# Designing a nanobody against a DUF4760 domain protein

How can a binder grip a helical surface where greasy and charged side chains lie close together? Methionine, leucine, valine and phenylalanine offer nonpolar surface to bury, but the glutamates, arginine and lysine among them are costly to strip of water without a polar partner. This is the problem posed by the target, a DUF4760 domain-containing protein from Gammaproteobacteria.

Target sequence: MEDALIGLAGLLIGILLNEYYRRSSRIEKYSSQVFEKRLEVYEGLMSEVKQAADIISDLVENPNIDVDKKKEIAFHAGLAVATYTDRHQFYLNEEISVHCTMVFIRTPDIFEETTNEQELKLFRMSTKETYEMIRSEAGIVELDSLFRSITKSSPGGELIEYYRKAKKAHARKA

Starting nanobody: QVQLVESGGGLVQPGRSLRLSCAASGYTFSTNVVAWYRQAPGKQRELVASISSFGSTDYADSVKGRFTISRDNGKNTVYLQMNSLKPEDTAVYYCNVYTPNYWGQGTQVTVSS

Predicted structure:
């Protein structure tokens, strides 16, 4: 009777440990997929900001577009960034999303009768800063993903040790 | 709400130095390009210096080598060190945060014998 009860307890513990690790692996996989998606979205944000900045640069270099039309196009370049951040807001840091949109709010002021070189300088500095912000945030997302993978892969250590001790005790009695 | 307060202006003789400070209160100074502008009587406001949150700087040609912009993120403050001051530097100096577009009230700098 005691040997049968010990054997049954060992089987139940093994079943519970197996189910625990299966669930932990699924949770860890879903968490990794979310962080991978976040990295992809940040790479897309970089591309969207660069494309909008390229439009502004093209407007500066184009003498064949009148000032009012340049201002309109510049405004819409900023809207493209805003649309991207709104579409992907679940994955993006809110402060970064707002910053990326706000960088383009002053861009119509670049386009006066002649190019406002002072506004253009500040825009270009702010754009470079924005690239660095996005790159830094993407790096933080990578570190958080790595940290969560490490911490989640450790939770079962004590349960594994308990199972091994129980299994050894059963084998000695046999 | 961001509030910007400039200080450090005054009357000085040519060749002397002043250090202007721009202290921000409110949130989100750490991610912004900050600029110093100046406006002399009867003239348009002009960009003097700018600094990014990562420390990149730019200067107007008229002040290169004489003025230095710096930032102390711990104090949420940006400085303009103005050396070898000339009468042409006489102006009201304004601090500006690029995004969103906030301005301080200005500090007077007068360089005169």
């Amino acid at each position: 009777m005691e040997d049968a009860l010990i054997g049954l307890a060992g089987l139940l513990i093994g079943i519970l440990l197996n189910e625990y690790y299966r669930r932990s692996s699924r949770i860890e996989k879903y968490s990794s997929q979310v962080f991978e998606k976040r990295l992809e979205v940040y790479e897309g944000l970089m591309s969207e900001v660069k494309q909008a900045a390229d439009i502004i640069s093209d407007l500066v270099e184009n003498p064949n577009i009148d000032v009012d039309k340049k201002k309109e196009i510049a405004f819409h370049a900023g809207l493209a960034v805003a649309t991207y951040t709104d579409r992907h807001q679940f994955y993006l840091n809110e402060e970064i999303s707002v910053h990326c949109t706000m960088v383009f709010i002053r861009t119509p002021d670049i386009f006066e009768e002649t190019t406002n070189e002072q506004e253009l300088k500040l825009f270009r500095m702010s754009t470079k800063e924005t690239y660095e912000m996005i790159r830094s945030e993407a790096g933080i997302v990578e570190l958080d993903s790595l940290f969560r993978s490490i911490t989640k892969s450790s939770p079962g250590g004590e349960l594994i040790e308990y199972y091994r001790k129980a299994k050894k005790a059963h084998a000695r009695k046999a | 709400q961001v509030q910007l307060v400039e200080s450090g202006g005054g009357l000085v003789q040519p060749g002397r130095s002043l250090r202007l400070s721009c202290a921000a209160s409110g949130y989100t100074f750490s991610t912004n390009v900050v600029a110093w502008y100046r406006q002399a009587p009867g003239k348009q406001r002009e960009l003097v210096a700018s600094i990014s949150s990562f420390g990149s700087t730019d200067y107007a040609d008229s002040v290169k080598g004489r003025f230095t912009i710096s930032r102390d993120n711990g104090k949420n403050t940006v400085y303009l060190q103005m050396n070898s001051l000339k009468p042409e530097d006489t102006a009201v100096y304004y601090c500006n945060v690029y995004t969103p577009n906030y301005w301080g009230q200005g500090t007077q700098v007068t360089v005169s014998s």

Every structure and binding effect here is computed, and none has been measured. Residues are numbered sequentially along each chain, not by an antibody scheme, and CDR1 to CDR3 are the nanobody's binding loops. Substitutions always belong to the binder. Each variant is built on and compared with the running best, initially the starting nanobody.

## 1. Y98A

Problem: What happens when Y98A cuts a CDR3 tyrosine down to alanine?

Solution: Computed binding goes down sharply. Y98 lies against the target's V103, R106, L122, F123 and S126, and its backbone hydrogen-bonds to R106. With alanine, no reliable binding mode emerges, probably because a methyl group cannot cover this largely nonpolar patch. Tyrosine stays.

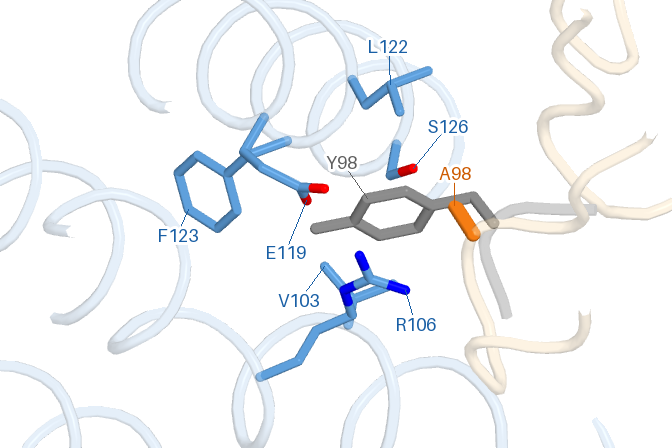
Y98A beside target V103, R106, L122, F123 and S126, with the old side chain gray, the new one orange and the target's residues blue. Each close-up shows one of several predicted models, with close polar atoms joined by dashes; the description keeps to bonds found in a majority of the models.

## 2. T57M

Problem: How does T57M, a longer and greasier side chain in CDR2, affect the design?

Solution: Computed binding is essentially unchanged. Methionine only grazes the target's M125, just as threonine does. Binder N32 gains a backbone hydrogen bond to target E129 without evident benefit, and T57M is not kept.

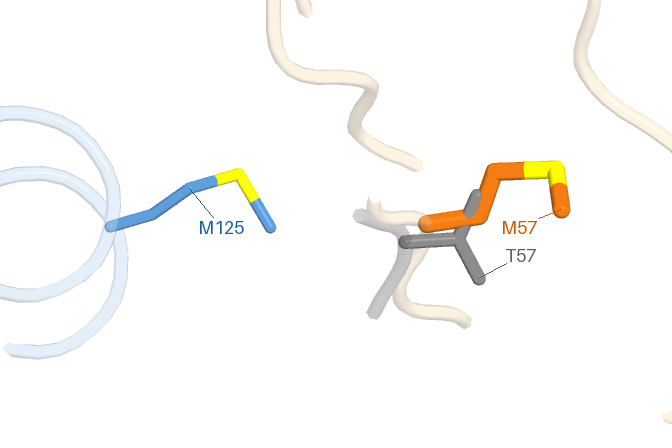
T57M near target M125.

## 3. Y98T

Problem: What does Y98T do, offering a hydroxyl on a small, branched side chain?

Solution: The substitution is computed to be strongly unfavorable. The model cannot place this variant with confidence. Threonine presumably lacks the reach to replace the ring against target V103, L122 and F123, so the running best stands.

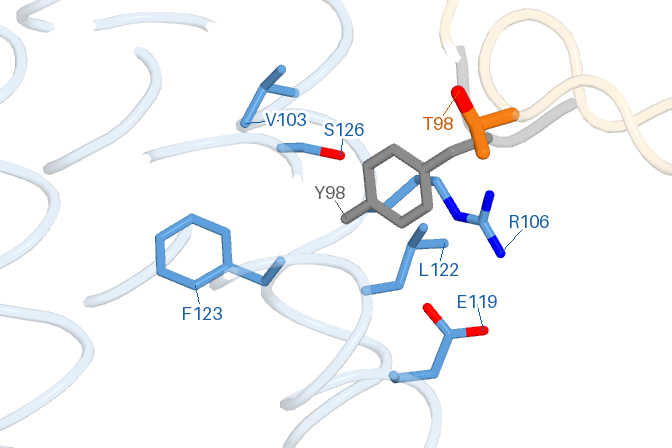
Y98T with target V103, R106, L122, F123 and S126.

## 4. S50K

Problem: What follows when S50K puts a long, positive side chain in CDR2?

Solution: Computed binding goes down steeply. S50 sits against the target's M125, whereas the lysine variant has no dependable docked structure. Crowding, or a positive charge brought near target K121, could be responsible. Serine is retained.

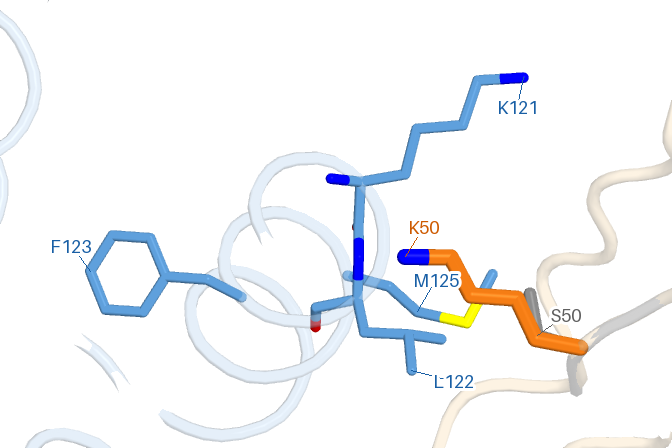
S50K, with the variant laid onto the earlier design's pose, beside target K121, L122, F123 and M125.

## 5. Y98D

Problem: How does the design respond to a negative charge introduced by Y98D?

Solution: This variant is computed to be highly unfavorable. Aspartate could in principle pair with target R106, but no trustworthy complex is predicted. It likely gives up the ring's coverage while forcing a charge toward target L122 and F123. It is discarded.

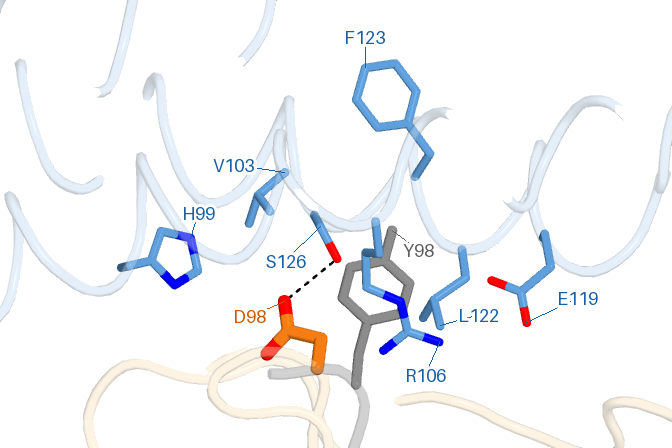
Y98D among target V103, R106, L122, F123 and S126.

## 6. N32D

Problem: What is the effect of N32D, which turns a CDR1 amide into an acid?

Solution: Computed binding holds about level. N32 only brushes the target's E129, while D32 hydrogen-bonds to it through the backbone. Such a bond does not require the new carboxylate, which may explain why the charge adds little. N32 remains.

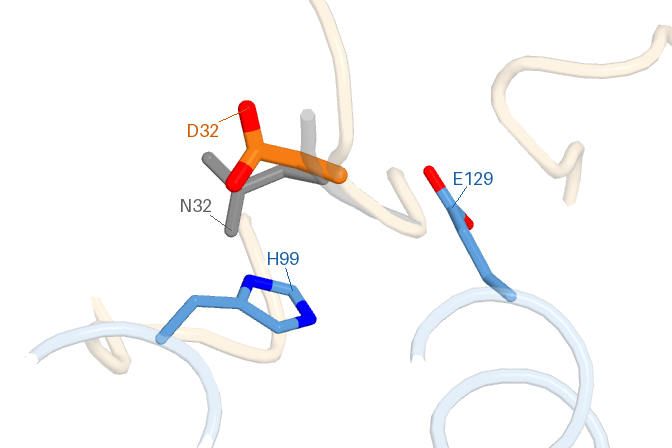
N32D near target H99 and E129.

## 7. S53F

Problem: What happens when S53F exchanges a CDR2 hydroxyl for an aromatic ring?

Solution: Computed binding goes down. S53 hydrogen-bonds to the target's E129 through both backbone and side chain, and with phenylalanine the binding mode becomes uncertain. The ring cannot donate a hydrogen bond, so it plausibly leaves the carboxylate less well satisfied. Serine stays.

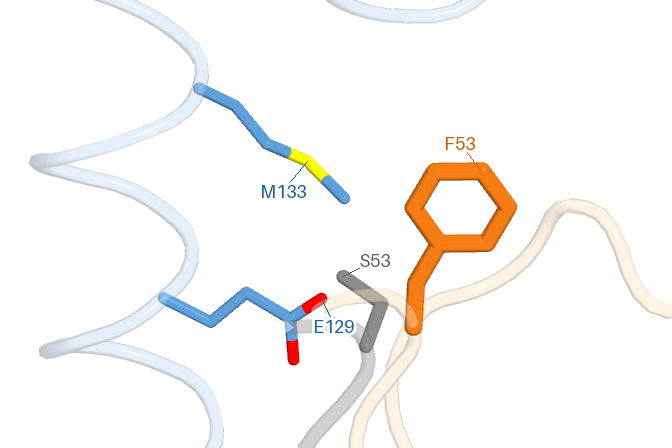
S53F beside target E129 and M133.

## 8. F54R and T99V

Problem: How do F54R in CDR2 and T99V in CDR3 act together?

Solution: The pair is computed to be favorable. F54 rests against the target's E129, E132 and M133, while R54 forms a salt bridge to E129, answering an acidic patch with a positive charge. Binder T99 contacts target M102, and V99 extends this to target H99 and V103. Either substitution could account for the gain, and both enter the running best.

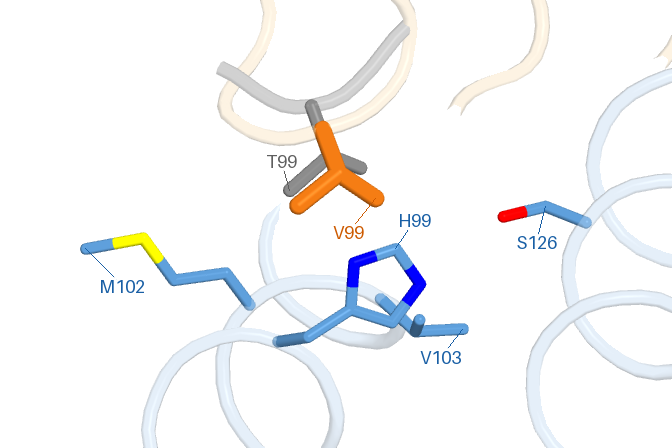
T99V with target H99, M102, V103 and S126.

## 9. Y98L and P100H

Problem: What comes of changing CDR3 with both Y98L and P100H?

Solution: Computed binding goes down by a wide margin. In the running best, Y98 meets target R106, L122, F123 and S126, and P100 meets target M102. The variant cannot be docked convincingly, and this result alone does not separate the loss of tyrosine from the arrival of histidine. Neither is carried forward.

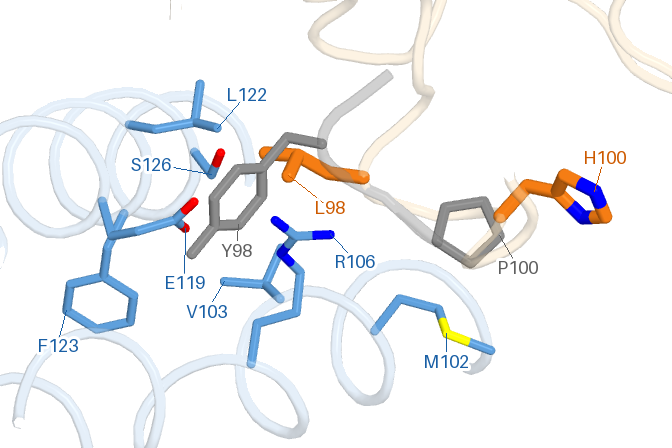
Y98L and P100H with target M102, V103, R106, L122 and F123.

## 10. N32Y and S56Q

Problem: What do the larger side chains of N32Y in CDR1 and S56Q in CDR2 bring?

Solution: The pair is computed to be roughly neutral. Y32 settles against the target's H99, which N32 only skims, while Q56 stays as marginal to target M125 as S56. Added contact evidently need not improve the prediction, and both are left behind.

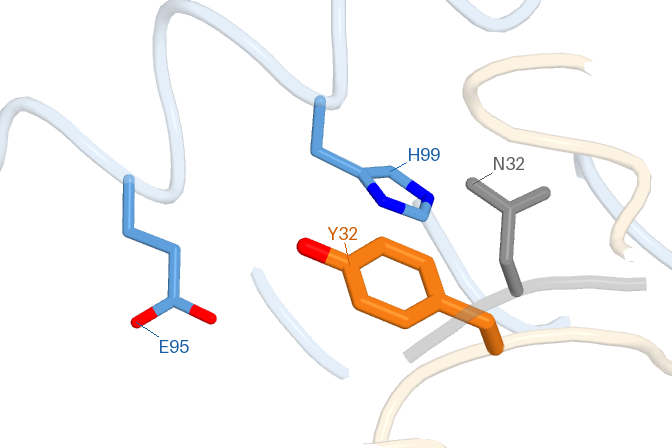
N32Y near target E95 and H99.

## 11. N96S

Problem: What results when N96S shortens a polar side chain at the base of CDR3?

Solution: The substitution is computed to be unfavorable. N96 hydrogen-bonds to the target's R106, but serine scarcely reaches it. Polarity alone seems insufficient, since the acceptor must extend far enough to meet the arginine. Asparagine is kept.

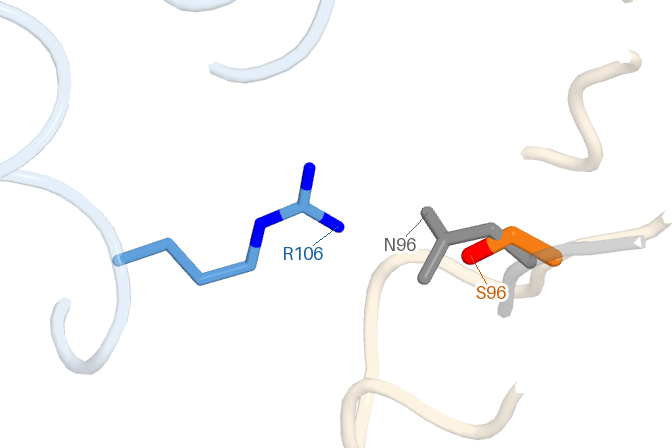
N96S beside target R106.

## 12. T31H

Problem: How does the design fare when T31H places an imidazole ring in CDR1?

Solution: Computed binding goes up. In the running best, T31 makes only glancing contact with target E95, H99 and M133. Histidine lies against target M133 and A174, and its broader face probably fills space that threonine leaves open. Although binder S52 loses contact with target M125, T31H joins the running best.

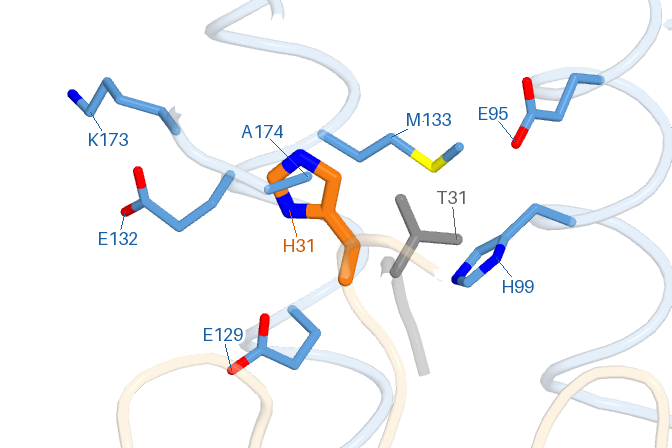
T31H with target E95, H99, M133 and A174.

## 13. Y98L

Problem: What does Y98L do on its own, supplying an aliphatic side chain in place of the ring?

Solution: Computed binding goes down drastically. Tyrosine's contacts with target V103, R106, L122, F123 and S126 give way to an unresolved binding mode. Y98L could thus account for the drop in variant 9 by itself. Since alanine, threonine and aspartate also fare badly, the site appears to need tyrosine's size and flat shape, beyond mere hydrophobicity. Y98 stays.

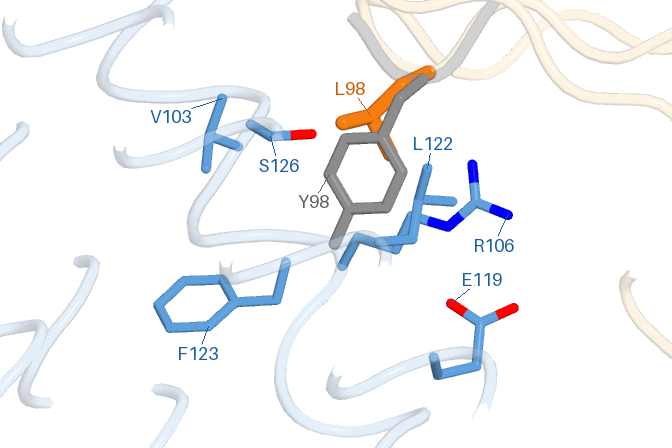
Y98L against target V103, R106, L122, F123 and S126.

## 14. P100G

Problem: What happens when P100G replaces a rigid CDR3 residue with a flexible one?

Solution: The substitution is computed to be favorable. Proline leans on the target's M102, whereas glycine makes a backbone-to-backbone hydrogen bond with it. Glycine has the amide hydrogen that proline lacks and may let the loop approach more closely. Binder L47 loses its backbone hydrogen bond to target Q118, and binder S50 its contact with target M125, yet P100G is carried forward.

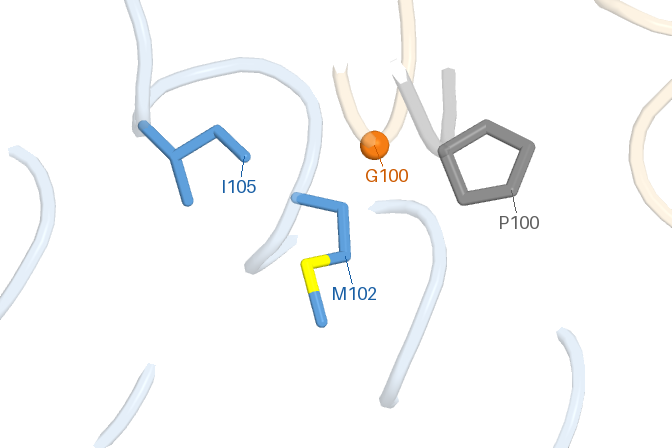
P100G beside target M102 and I105.

## 15. V99T

Problem: What is the effect of V99T, which restores the original threonine?

Solution: Computed binding hardly moves. The similarly shaped side chains both contact target H99, M102 and V103, though binder Y98 loses touch with V103. This hints that F54R supplied much of the gain in variant 8, although the surrounding design has since changed. Valine remains.

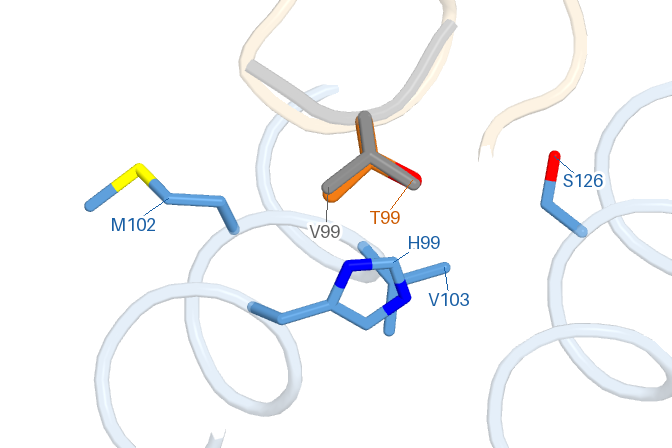
V99T with target H99, M102, V103 and S126.

## 16. V33L

Problem: How does lengthening a nonpolar CDR1 side chain by V33L play out?

Solution: The change is computed to make little difference. Valine touches target M125 and S126, leucine touches L122 and M125, and binder D58 no longer nestles against target K121. This looks like an even trade, and V33L is not adopted.

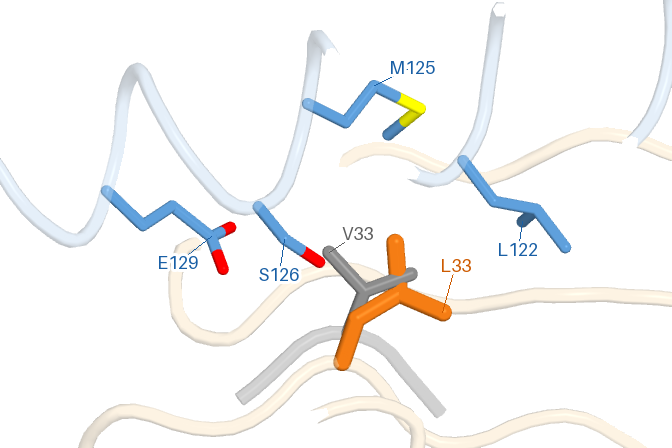
V33L near target L122, M125, S126 and E129.

## 17. S52T and G100F

Problem: What follows from combining S52T in CDR2 with G100F in CDR3?

Solution: The combination is computed to be very unfavorable. S52 hydrogen-bonds to target E129, while T52 merely rests against E129 and M125. F100 contacts target V98 but lacks glycine's backbone bond to M102. Binder R54 also loses its salt bridge, by now with target E132, and binder V99 its contact with target V103. Lost polar bonds plausibly explain the drop, but neither substitution can be singled out, and both are dropped.

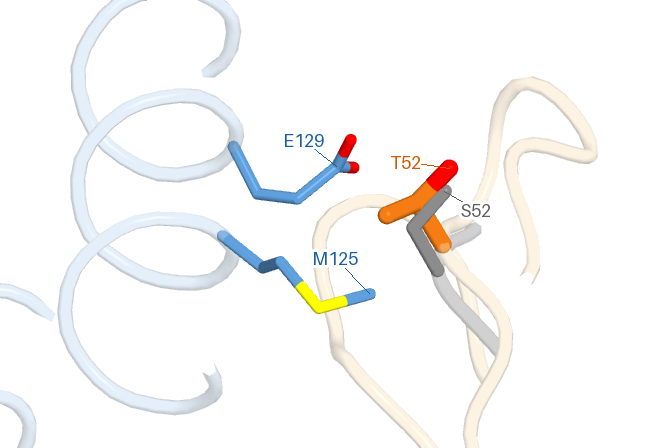
S52T beside target M125 and E129.

## What this target wants from a binder

The overall best is variant 14, carrying T31H, F54R, T99V and P100G. Its computed binding is far better than that of the start, and its interface is predicted with confidence.

Final nanobody: QVQLVESGGGLVQPGRSLRLSCAASGYTFSHNVVAWYRQAPGKQRELVASISSRGSTDYADSVKGRFTISRDNGKNTVYLQMNSLKPEDTAVYYCNVYVGNYWGQGTQVTVSS

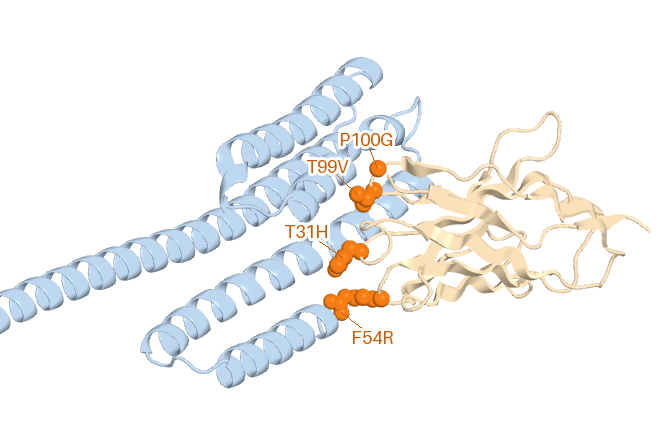
The whole final complex, with the target pale blue, the binder pale orange and side chains that differ from the start as orange spheres.

The predictions favor a large aromatic anchor, binder Y98, spanning target V103, R106, L122, F123 and S126. Around it, they favor polar partners for the target's charges: binder Y37, N96 and N101 hydrogen-bond to R106, binder S52 and S53 hydrogen-bond to E129, and binder R54 and D58 form salt bridges with E132 and K121, respectively. Of these, only N96 and S53 are tested individually.

The predictions also favor histidine at binder position 31, against target M133, and glycine at 100, bonded to the backbone of target M102. A small branched residue suits position 99, and valine or leucine suits 33, while the substitutions tried at 32, 56 and 57 make little difference.

The changes to avoid, by these predictions, are a smaller, nonaromatic residue at binder position 98, lysine at 50, phenylalanine at 53, serine at 96, and the combination of S52T with G100F.